Biochemist: A phenylalanine on a loop, with charged residues for neighbours, marks this site on a YhcH/YjgK/YiaL family protein. The binder is a helical minibinder of 85 residues.

The target sequence is MVLDSIVNIKKYSSLHPRFANAIEFIQTTYFPTLEQGEIKVEGEDIRAIIIEDALVPSAVSTDAFECHNTYIDIQIIVRGEETVGWKTRSTCVSPKEAYNAEKDVLFFNDTPDTFFKLREGQFAIYFPDDVHAPMIGEGDIKKVVMKIRF

The starting binder is MSAREEREWRERSQREFAEFLELVAELERLVRDPRNRAKDLRRALGIVTYRFRAAALSGVLDEEQIEEVQRRLKRAKREIKRRAQ

Co-folded model of the target and the binder:
């Protein structure tokens, strides 16, 4: 997992072949005015999902404790802040449902062992081994979820 | 899928759907009460929407069940937005 300020995002460009293009899109796009929806930055290989929603109680998010096989997430906070629950997938023992290949999601009944805040002007990178419960808090949030094919 | 596995999935699916119908109905009741603040309604909508997303992604609901819940949540969202203006 990566947690850093958006001003430092370029130093992660070499972590994956597709990150340079994803990071260029992030750095050249003015997200505050974009509507909720999906943008295909590079076909299905790099997608951006603009989200504007209310935050939820911890238990609501942790009941949907998720990870992905096909895509890496770069999640960026545009407005507001969230708390995120996290656990490394290798230590999870209780899958909730079978992996949904169409939606690229796997859920766990395991509970997070780490919680952190993700604030405006910050981003996190979640790899397939990063199980996460995002959107925890009160009030509203605007965020971008970059989906980058692994 | 065996006939037994399909029946078990159907029974589970109907239980999950009934629970979501109860949640949506309660949300709709809250939206109809003009004393409730838009802020509190957005929070209530967010909770139901988040739980529904997880259920829809997990495969416990069929397409018809998903479409009904989605339609009702979208309607509630529009009403809540209108009250916030």

What holds the two together?

Structural biologist: Every structure and outcome here is a computed prediction, and none is measured. The binder's second helix makes most of the contacts. Its Tyr50 rests against target Val56, Val60, Ser61 and Met135, and its Leu57 meets that phenylalanine, Phe107. Binder Arg42 and Arg53 form salt bridges with target Asp140 and Glu66, while Arg12, on the first helix, pairs with target Glu97.

Biochemist: With that as the baseline, what do the binder replacements Arg12→His and Arg53→Leu do?

Structural biologist: Predicted binding is greatly reduced. His12 offers target Glu97 a hydrogen bond in place of the salt bridge, and uncharged Leu53 loses target Glu66. Binder Ile47 now reaches target Val60, and binder Arg51 pairs with target Asp63, but these apparently cannot make up for the original charge pairs.

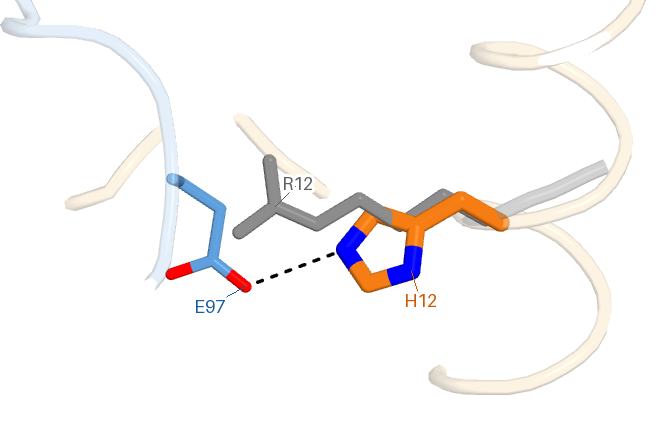
Arg12→His beside target Glu97, with the old binder laid onto the new pose, the old side chain gray, the new one orange and target residues blue. Here and below, any dashes link polar atoms that lie close in one sampled model; the text goes by what most predictions agree on, which may be fewer bonds.

Biochemist: What about Arg42→Leu with Ile47→Leu, both on the second helix?

Structural biologist: That candidate comes out far behind in the prediction. Leu47 keeps the contact with target Pro57 and adds Val56, but Leu42 has no charge to offer target Asp140. The missing salt bridge is the likelier cause.

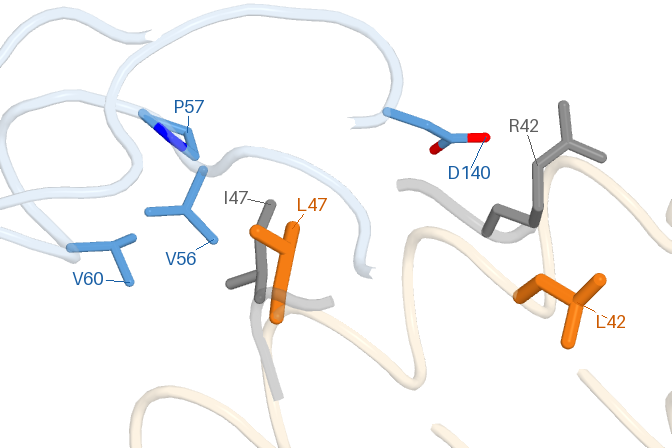
Ile47→Leu and Arg42→Leu with target Val56, Pro57, Val60 and Asp140.

Biochemist: And Ala54→Val on the second helix, with Lys77→Leu on the third?

Structural biologist: The pair is predicted to weaken binding sharply. Valine presses against target Ala64 and Phe107, which alanine only grazes, but binder Ser58 loses Phe107. Leu77 gives up the lysine's faint contact with target Gln36, Glu52 and Asp53. Crowding or the lost charge could be responsible.

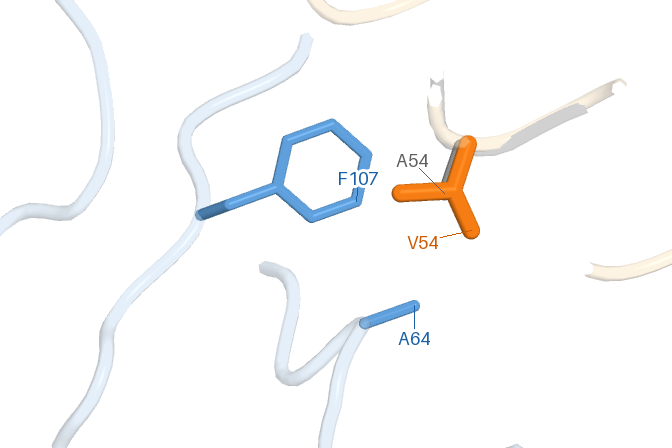
Binder Ala54→Val with target Ala64 and Phe107.

Biochemist: How does Arg53→Leu fare alongside Lys77→Glu?

Structural biologist: It falls far behind in the prediction, and the binder cannot be placed reliably. Leucine cannot keep the salt bridge to target Glu66, and Glu77 would bring negative charge near target Glu52 and Asp53. Both explanations are inferred from the baseline structure.

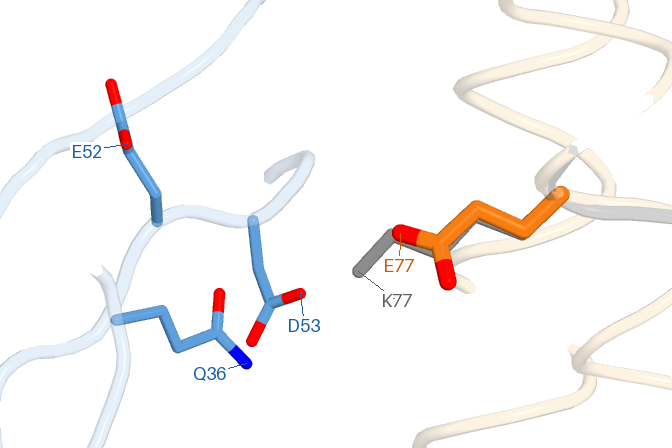
Lys77→Glu, with the variant laid onto the earlier design's pose, beside target Gln36, Glu52 and Asp53.

Biochemist: What happens with Tyr50→Ile and, in a binder loop, Val60→Tyr?

Structural biologist: Predicted binding drops steeply, with no trustworthy arrangement of the complex. In the baseline, binder Val60 only brushes target Glu97, whereas Tyr50 covers a largely nonpolar patch. A shorter, branched isoleucine may cover it less well than the ring does.

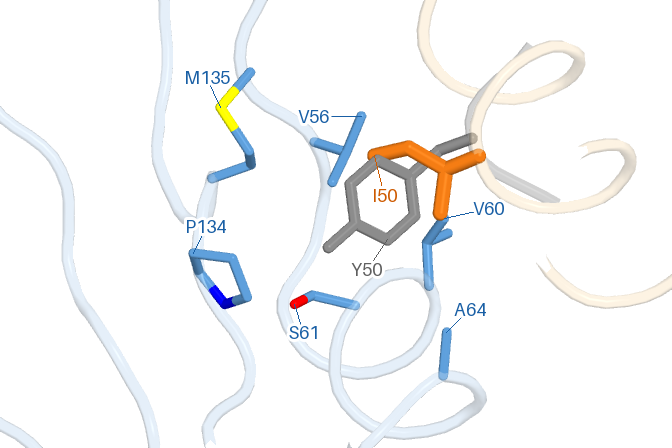
Tyr50→Ile with target Val56, Val60, Ser61, Ala64, Pro134 and Met135.

Biochemist: Suppose binder Val60→Tyr comes with Arg29→Glu, on the first helix?

Structural biologist: Predicted binding is essentially unchanged, and the baseline stays. Position 29 makes no lasting target contact either way, and Tyr60 skims target Glu97 as valine does. Binder Lys77 gains a hydrogen bond to the backbone of target Glu52, while binder Ser58 loses target Phe107. This tolerance points to Tyr50→Ile as the previous candidate's problem.

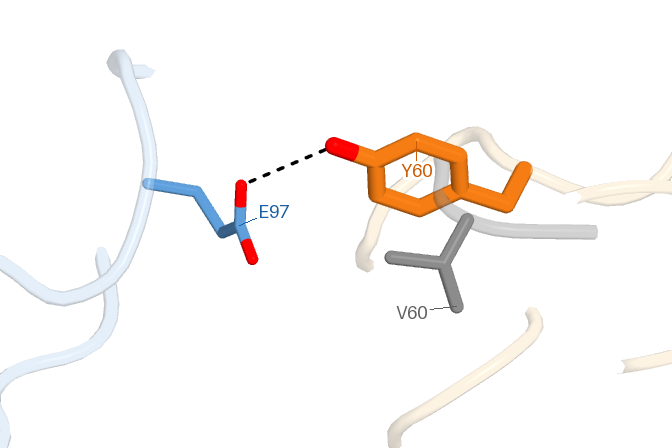
Binder Val60→Tyr beside target Glu97.

Biochemist: What of Arg51→Asn and Leu57→Phe, on the second helix?

Structural biologist: They are predicted to weaken binding greatly, leaving the binder's position uncertain. Baseline Arg51 leans on target Val60. Leu57 fits against target Lys103 and Phe107 and makes a backbone hydrogen bond to Asn100. A bulky ring may not fit there, or asparagine may be too short to stand in for arginine.

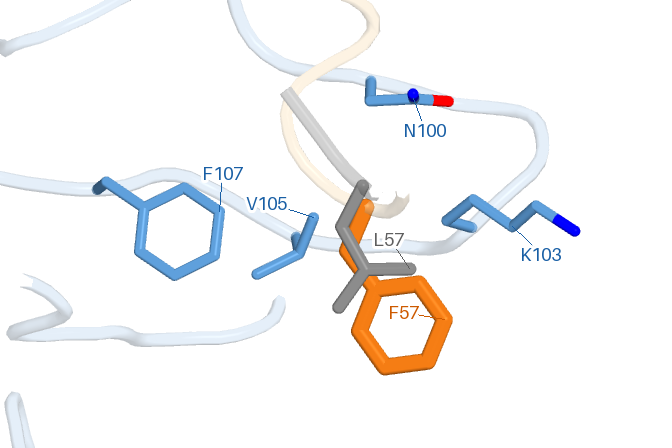
Leu57→Phe with target Asn100, Lys103, Val105 and Phe107.

Biochemist: And Arg12→Asn with Tyr50→Val?

Structural biologist: This candidate comes out far behind, without a dependable predicted structure. Asparagine cannot form the salt bridge to target Glu97, and valine has much less surface than tyrosine for the patch around target Met135. Either loss could matter.

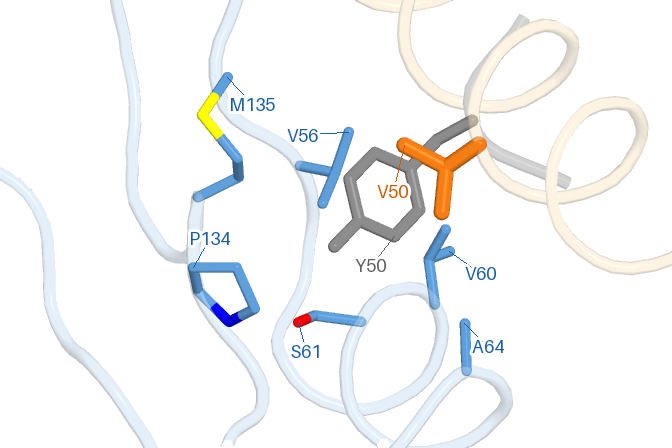
Tyr50→Val with target Val56, Val60, Ser61, Ala64, Pro134 and Met135.

Biochemist: How about the neighbouring replacements Arg42→Lys and Arg43→His?

Structural biologist: Predicted binding is reduced. Lys42 still pairs with target Asp140, and binder Ile47 gains target Val60. Arg43 lightly touches target Ala54, Pro57 and Glu138, whereas His43 grazes Leu55 and Pro57. Less positive charge near Glu138 might contribute, but the contacts give no clear explanation.

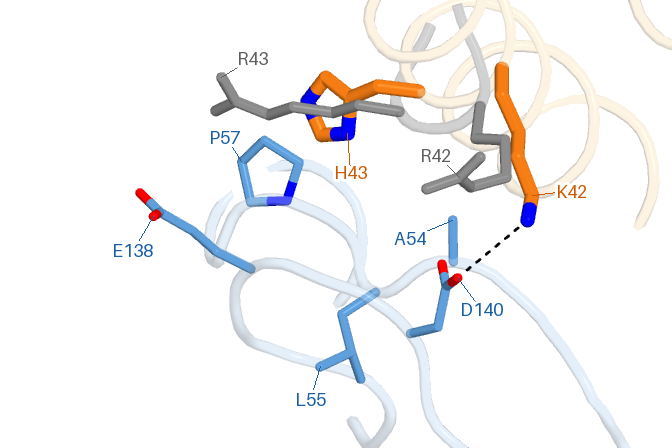
Arg43→His and Arg42→Lys with target Ala54, Leu55, Pro57, Glu138 and Asp140.

Biochemist: What do Arg42→Ile and Ile47→Met give?

Structural biologist: A large reduction in predicted binding. Met47 sits on target Pro57 as isoleucine does, but Ile42 loses target Asp140. As with leucine there, the result suggests that position 42 needs a positive charge.

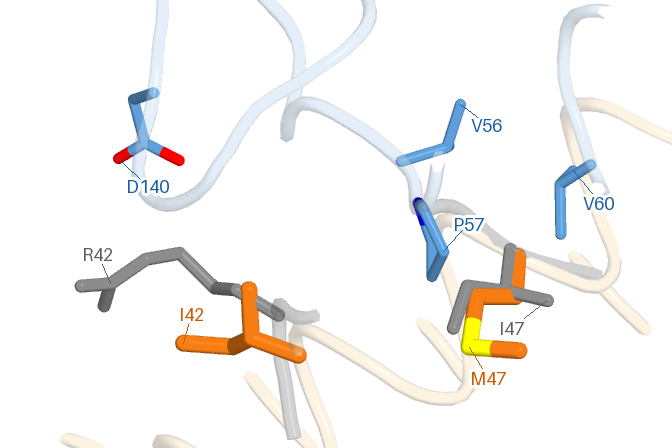
Ile47→Met and Arg42→Ile with target Val56, Pro57, Val60 and Asp140.

Biochemist: And Arg43→Phe together with Lys77→Met?

Structural biologist: That comes out behind in the prediction. Phe43 settles against target Pro57 but loses the arginine's slight contact with Glu138, and Met77 has no stable partner. Both replacements remove positive charge near acidic target residues, which may outweigh the added packing.

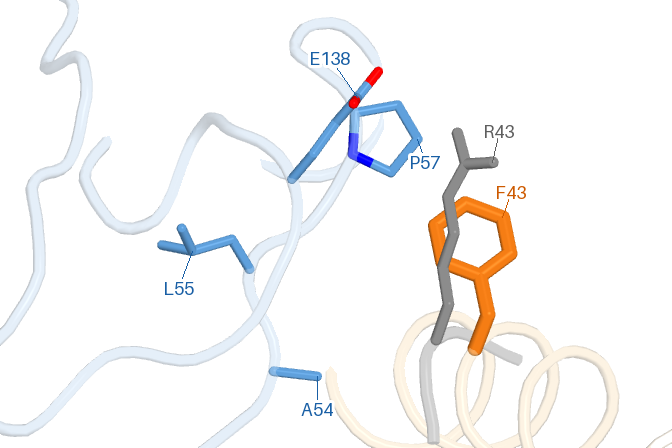
Arg43→Phe with target Ala54, Leu55, Pro57 and Glu138.

Biochemist: What follows from Tyr50→Ser and Arg53→Thr?

Structural biologist: Predicted binding is much reduced, and no convincing docked position emerges. The candidate lacks both the ring that lies against target Met135 and the charge that pairs with target Glu66. Small hydroxyl side chains probably replace neither.

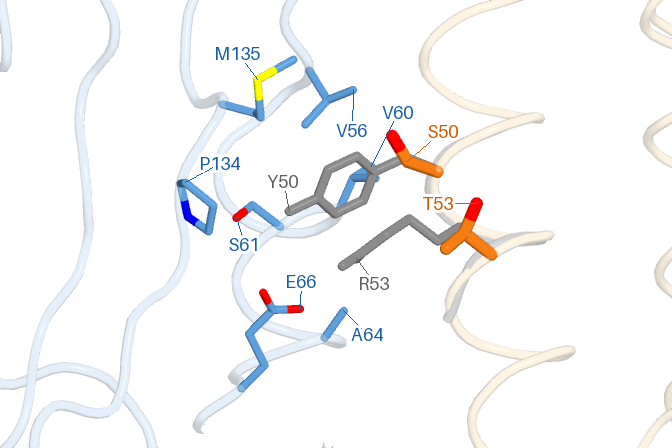
Tyr50→Ser and Arg53→Thr, with the variant laid onto the earlier design's pose, near target Val56, Val60, Ser61, Glu66 and Met135.

Biochemist: And if Tyr50→Ser comes with Ile47→Val?

Structural biologist: It also lands far behind in the prediction, with its placement unresolved. Both side chains shrink, so I infer that too little remains to cover the target surface around Val56, Pro57 and Val60.

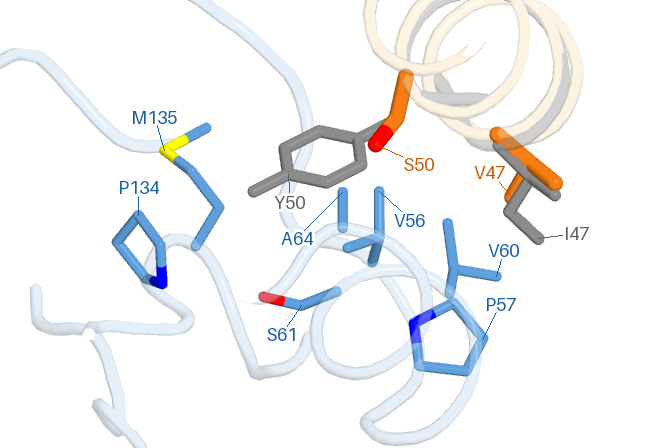
Tyr50→Ser and Ile47→Val with target Val56, Pro57, Val60, Ser61 and Met135.

Biochemist: What about Tyr50→Ser with binder Ala54→Val?

Structural biologist: This is predicted to weaken binding, though less severely. Ser50 only skims target Val60 and Ala64, while Val54 presses on target Ala64, Lys96 and Phe107. Binder Arg43 gains a hydrogen bond to the target's Leu55 backbone, and binder Ile47 and Leu57 reach target Val60 and Val105, respectively. Binder Arg51 and Ser58 let go of target Val60 and Phe107. The new contacts may partly offset the missing ring.

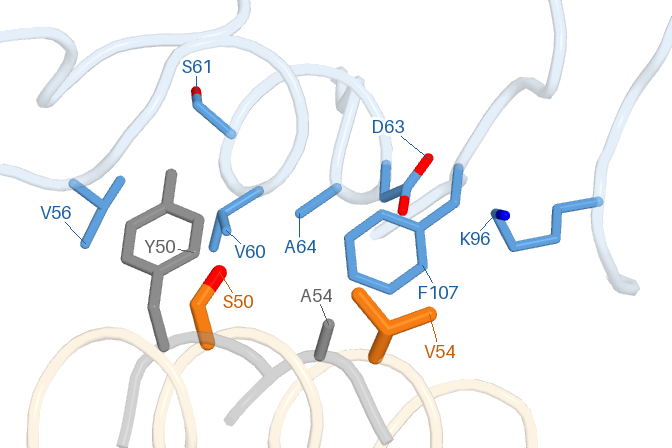
Tyr50→Ser and Ala54→Val with target Val56, Val60, Ala64, Lys96 and Phe107.

Biochemist: How do Tyr50→Val and Arg51→Phe compare with the baseline?

Structural biologist: They come out far behind, and the predicted complex is too uncertain to read. Both original residues touch target Val60. A ring at position 51 apparently cannot substitute for one at position 50.

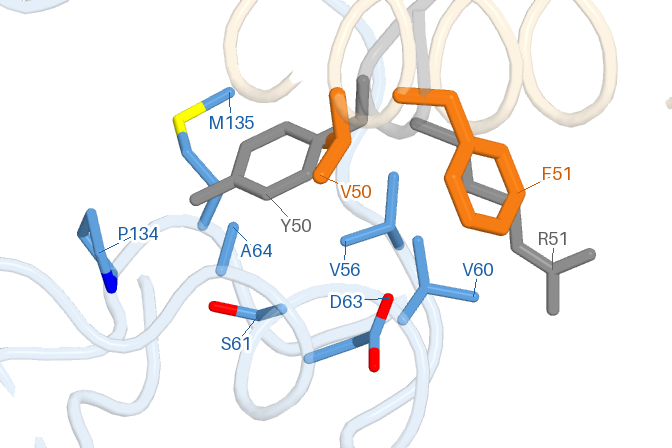
Tyr50→Val and Arg51→Phe with target Val56, Val60, Ser61, Asp63 and Met135.

Biochemist: What about Leu45→Ala and Phe52→His, on the second helix?

Structural biologist: Predicted binding is improved, and this candidate becomes the baseline. Neither position has a persistent target contact before or after, but binder Arg43 gains a hydrogen bond to the backbone of target Leu55. The helix may settle differently with less hydrophobic bulk, though the contacts do not show why, or which replacement matters.

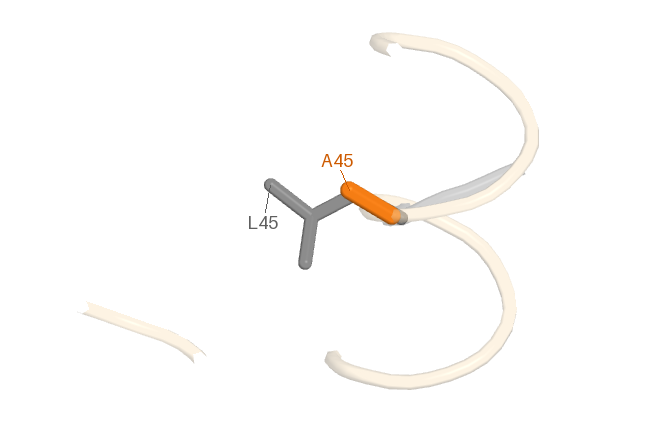
Leu45→Ala, with no target residue close enough to be drawn.

Biochemist: On that baseline, what do Gly46→Ala and Thr49→Ser do?

Structural biologist: They are predicted to strengthen binding, and both are kept. Gly46 only brushes target Asp53, Ala54 and Val56, whereas alanine rests against target Ala54. Ser49 drops the threonine's faint contact with target Asp53. Binder Tyr50, Leu57 and Ser58 also pick up packing against target Ala64, Val105 and Glu97, respectively. Alanine's methyl group may fill a small gap and steady the second helix, but its effect cannot be separated from the serine's.

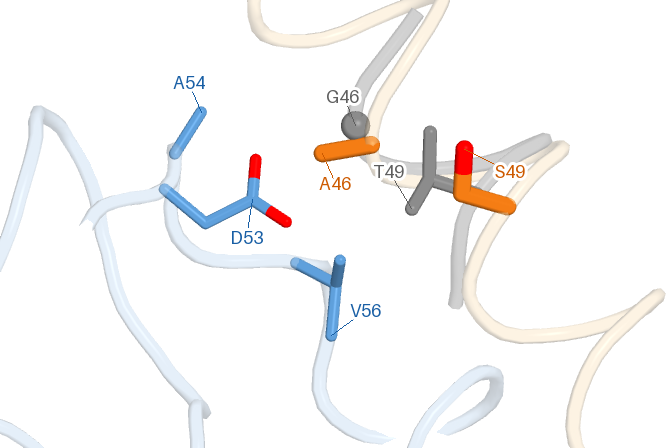
Gly46→Ala and Thr49→Ser with target Asp53, Ala54 and Val56.

Biochemist: Which design is best overall?

Structural biologist: The one carrying Leu45→Ala, Gly46→Ala, Thr49→Ser and Phe52→His, which comes out far ahead of the start in the prediction.

Its sequence is MSAREEREWRERSQREFAEFLELVAELERLVRDPRNRAKDLRRAAAIVSYRHRAAALSGVLDEEQIEEVQRRLKRAKREIKRRAQ

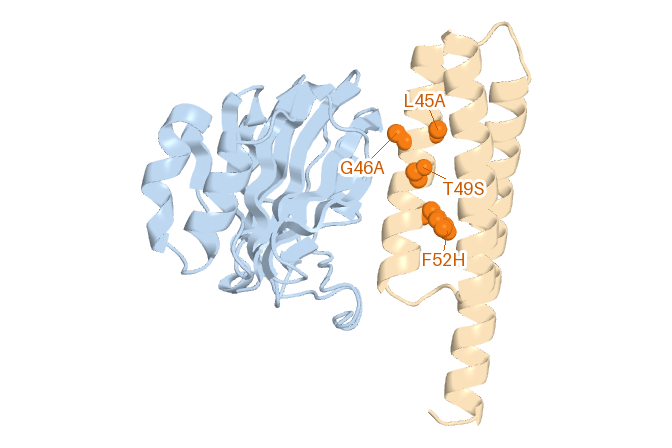
The whole final complex, with the target pale blue, the binder pale orange and the side chains that differ from the start as orange spheres.

Biochemist: So what does this target want from a binder?

Structural biologist: The predictions favor a helix with nonpolar contacts bordered by positive charges. Binder Tyr50 supplies a broad ring for target Val56, Val60, Ala64 and Met135, and in the final model it hydrogen-bonds to Ser61. Binder Ile47 covers target Val56 and Pro57, Arg51 lies against target Val60, and Leu57 fits target Lys103, Val105 and Phe107.

Around these, the predictions favor arginines at binder positions 12, 42, 43 and 53, paired with target Glu97, Asp140, Glu138 and Glu66. Arg43 also hydrogen-bonds to the target backbone at Leu55 and Gly137. Small side chains at binder positions 45, 46 and 49, with histidine at 52, suit this arrangement.

Because the replacements come in pairs, each single preference is an inference. Still, the predictions argue against shrinking Tyr50, trading those arginines for uncharged residues, or changing Arg51 and Leu57 together, and extra nonpolar contact does not appear to repay a lost salt bridge.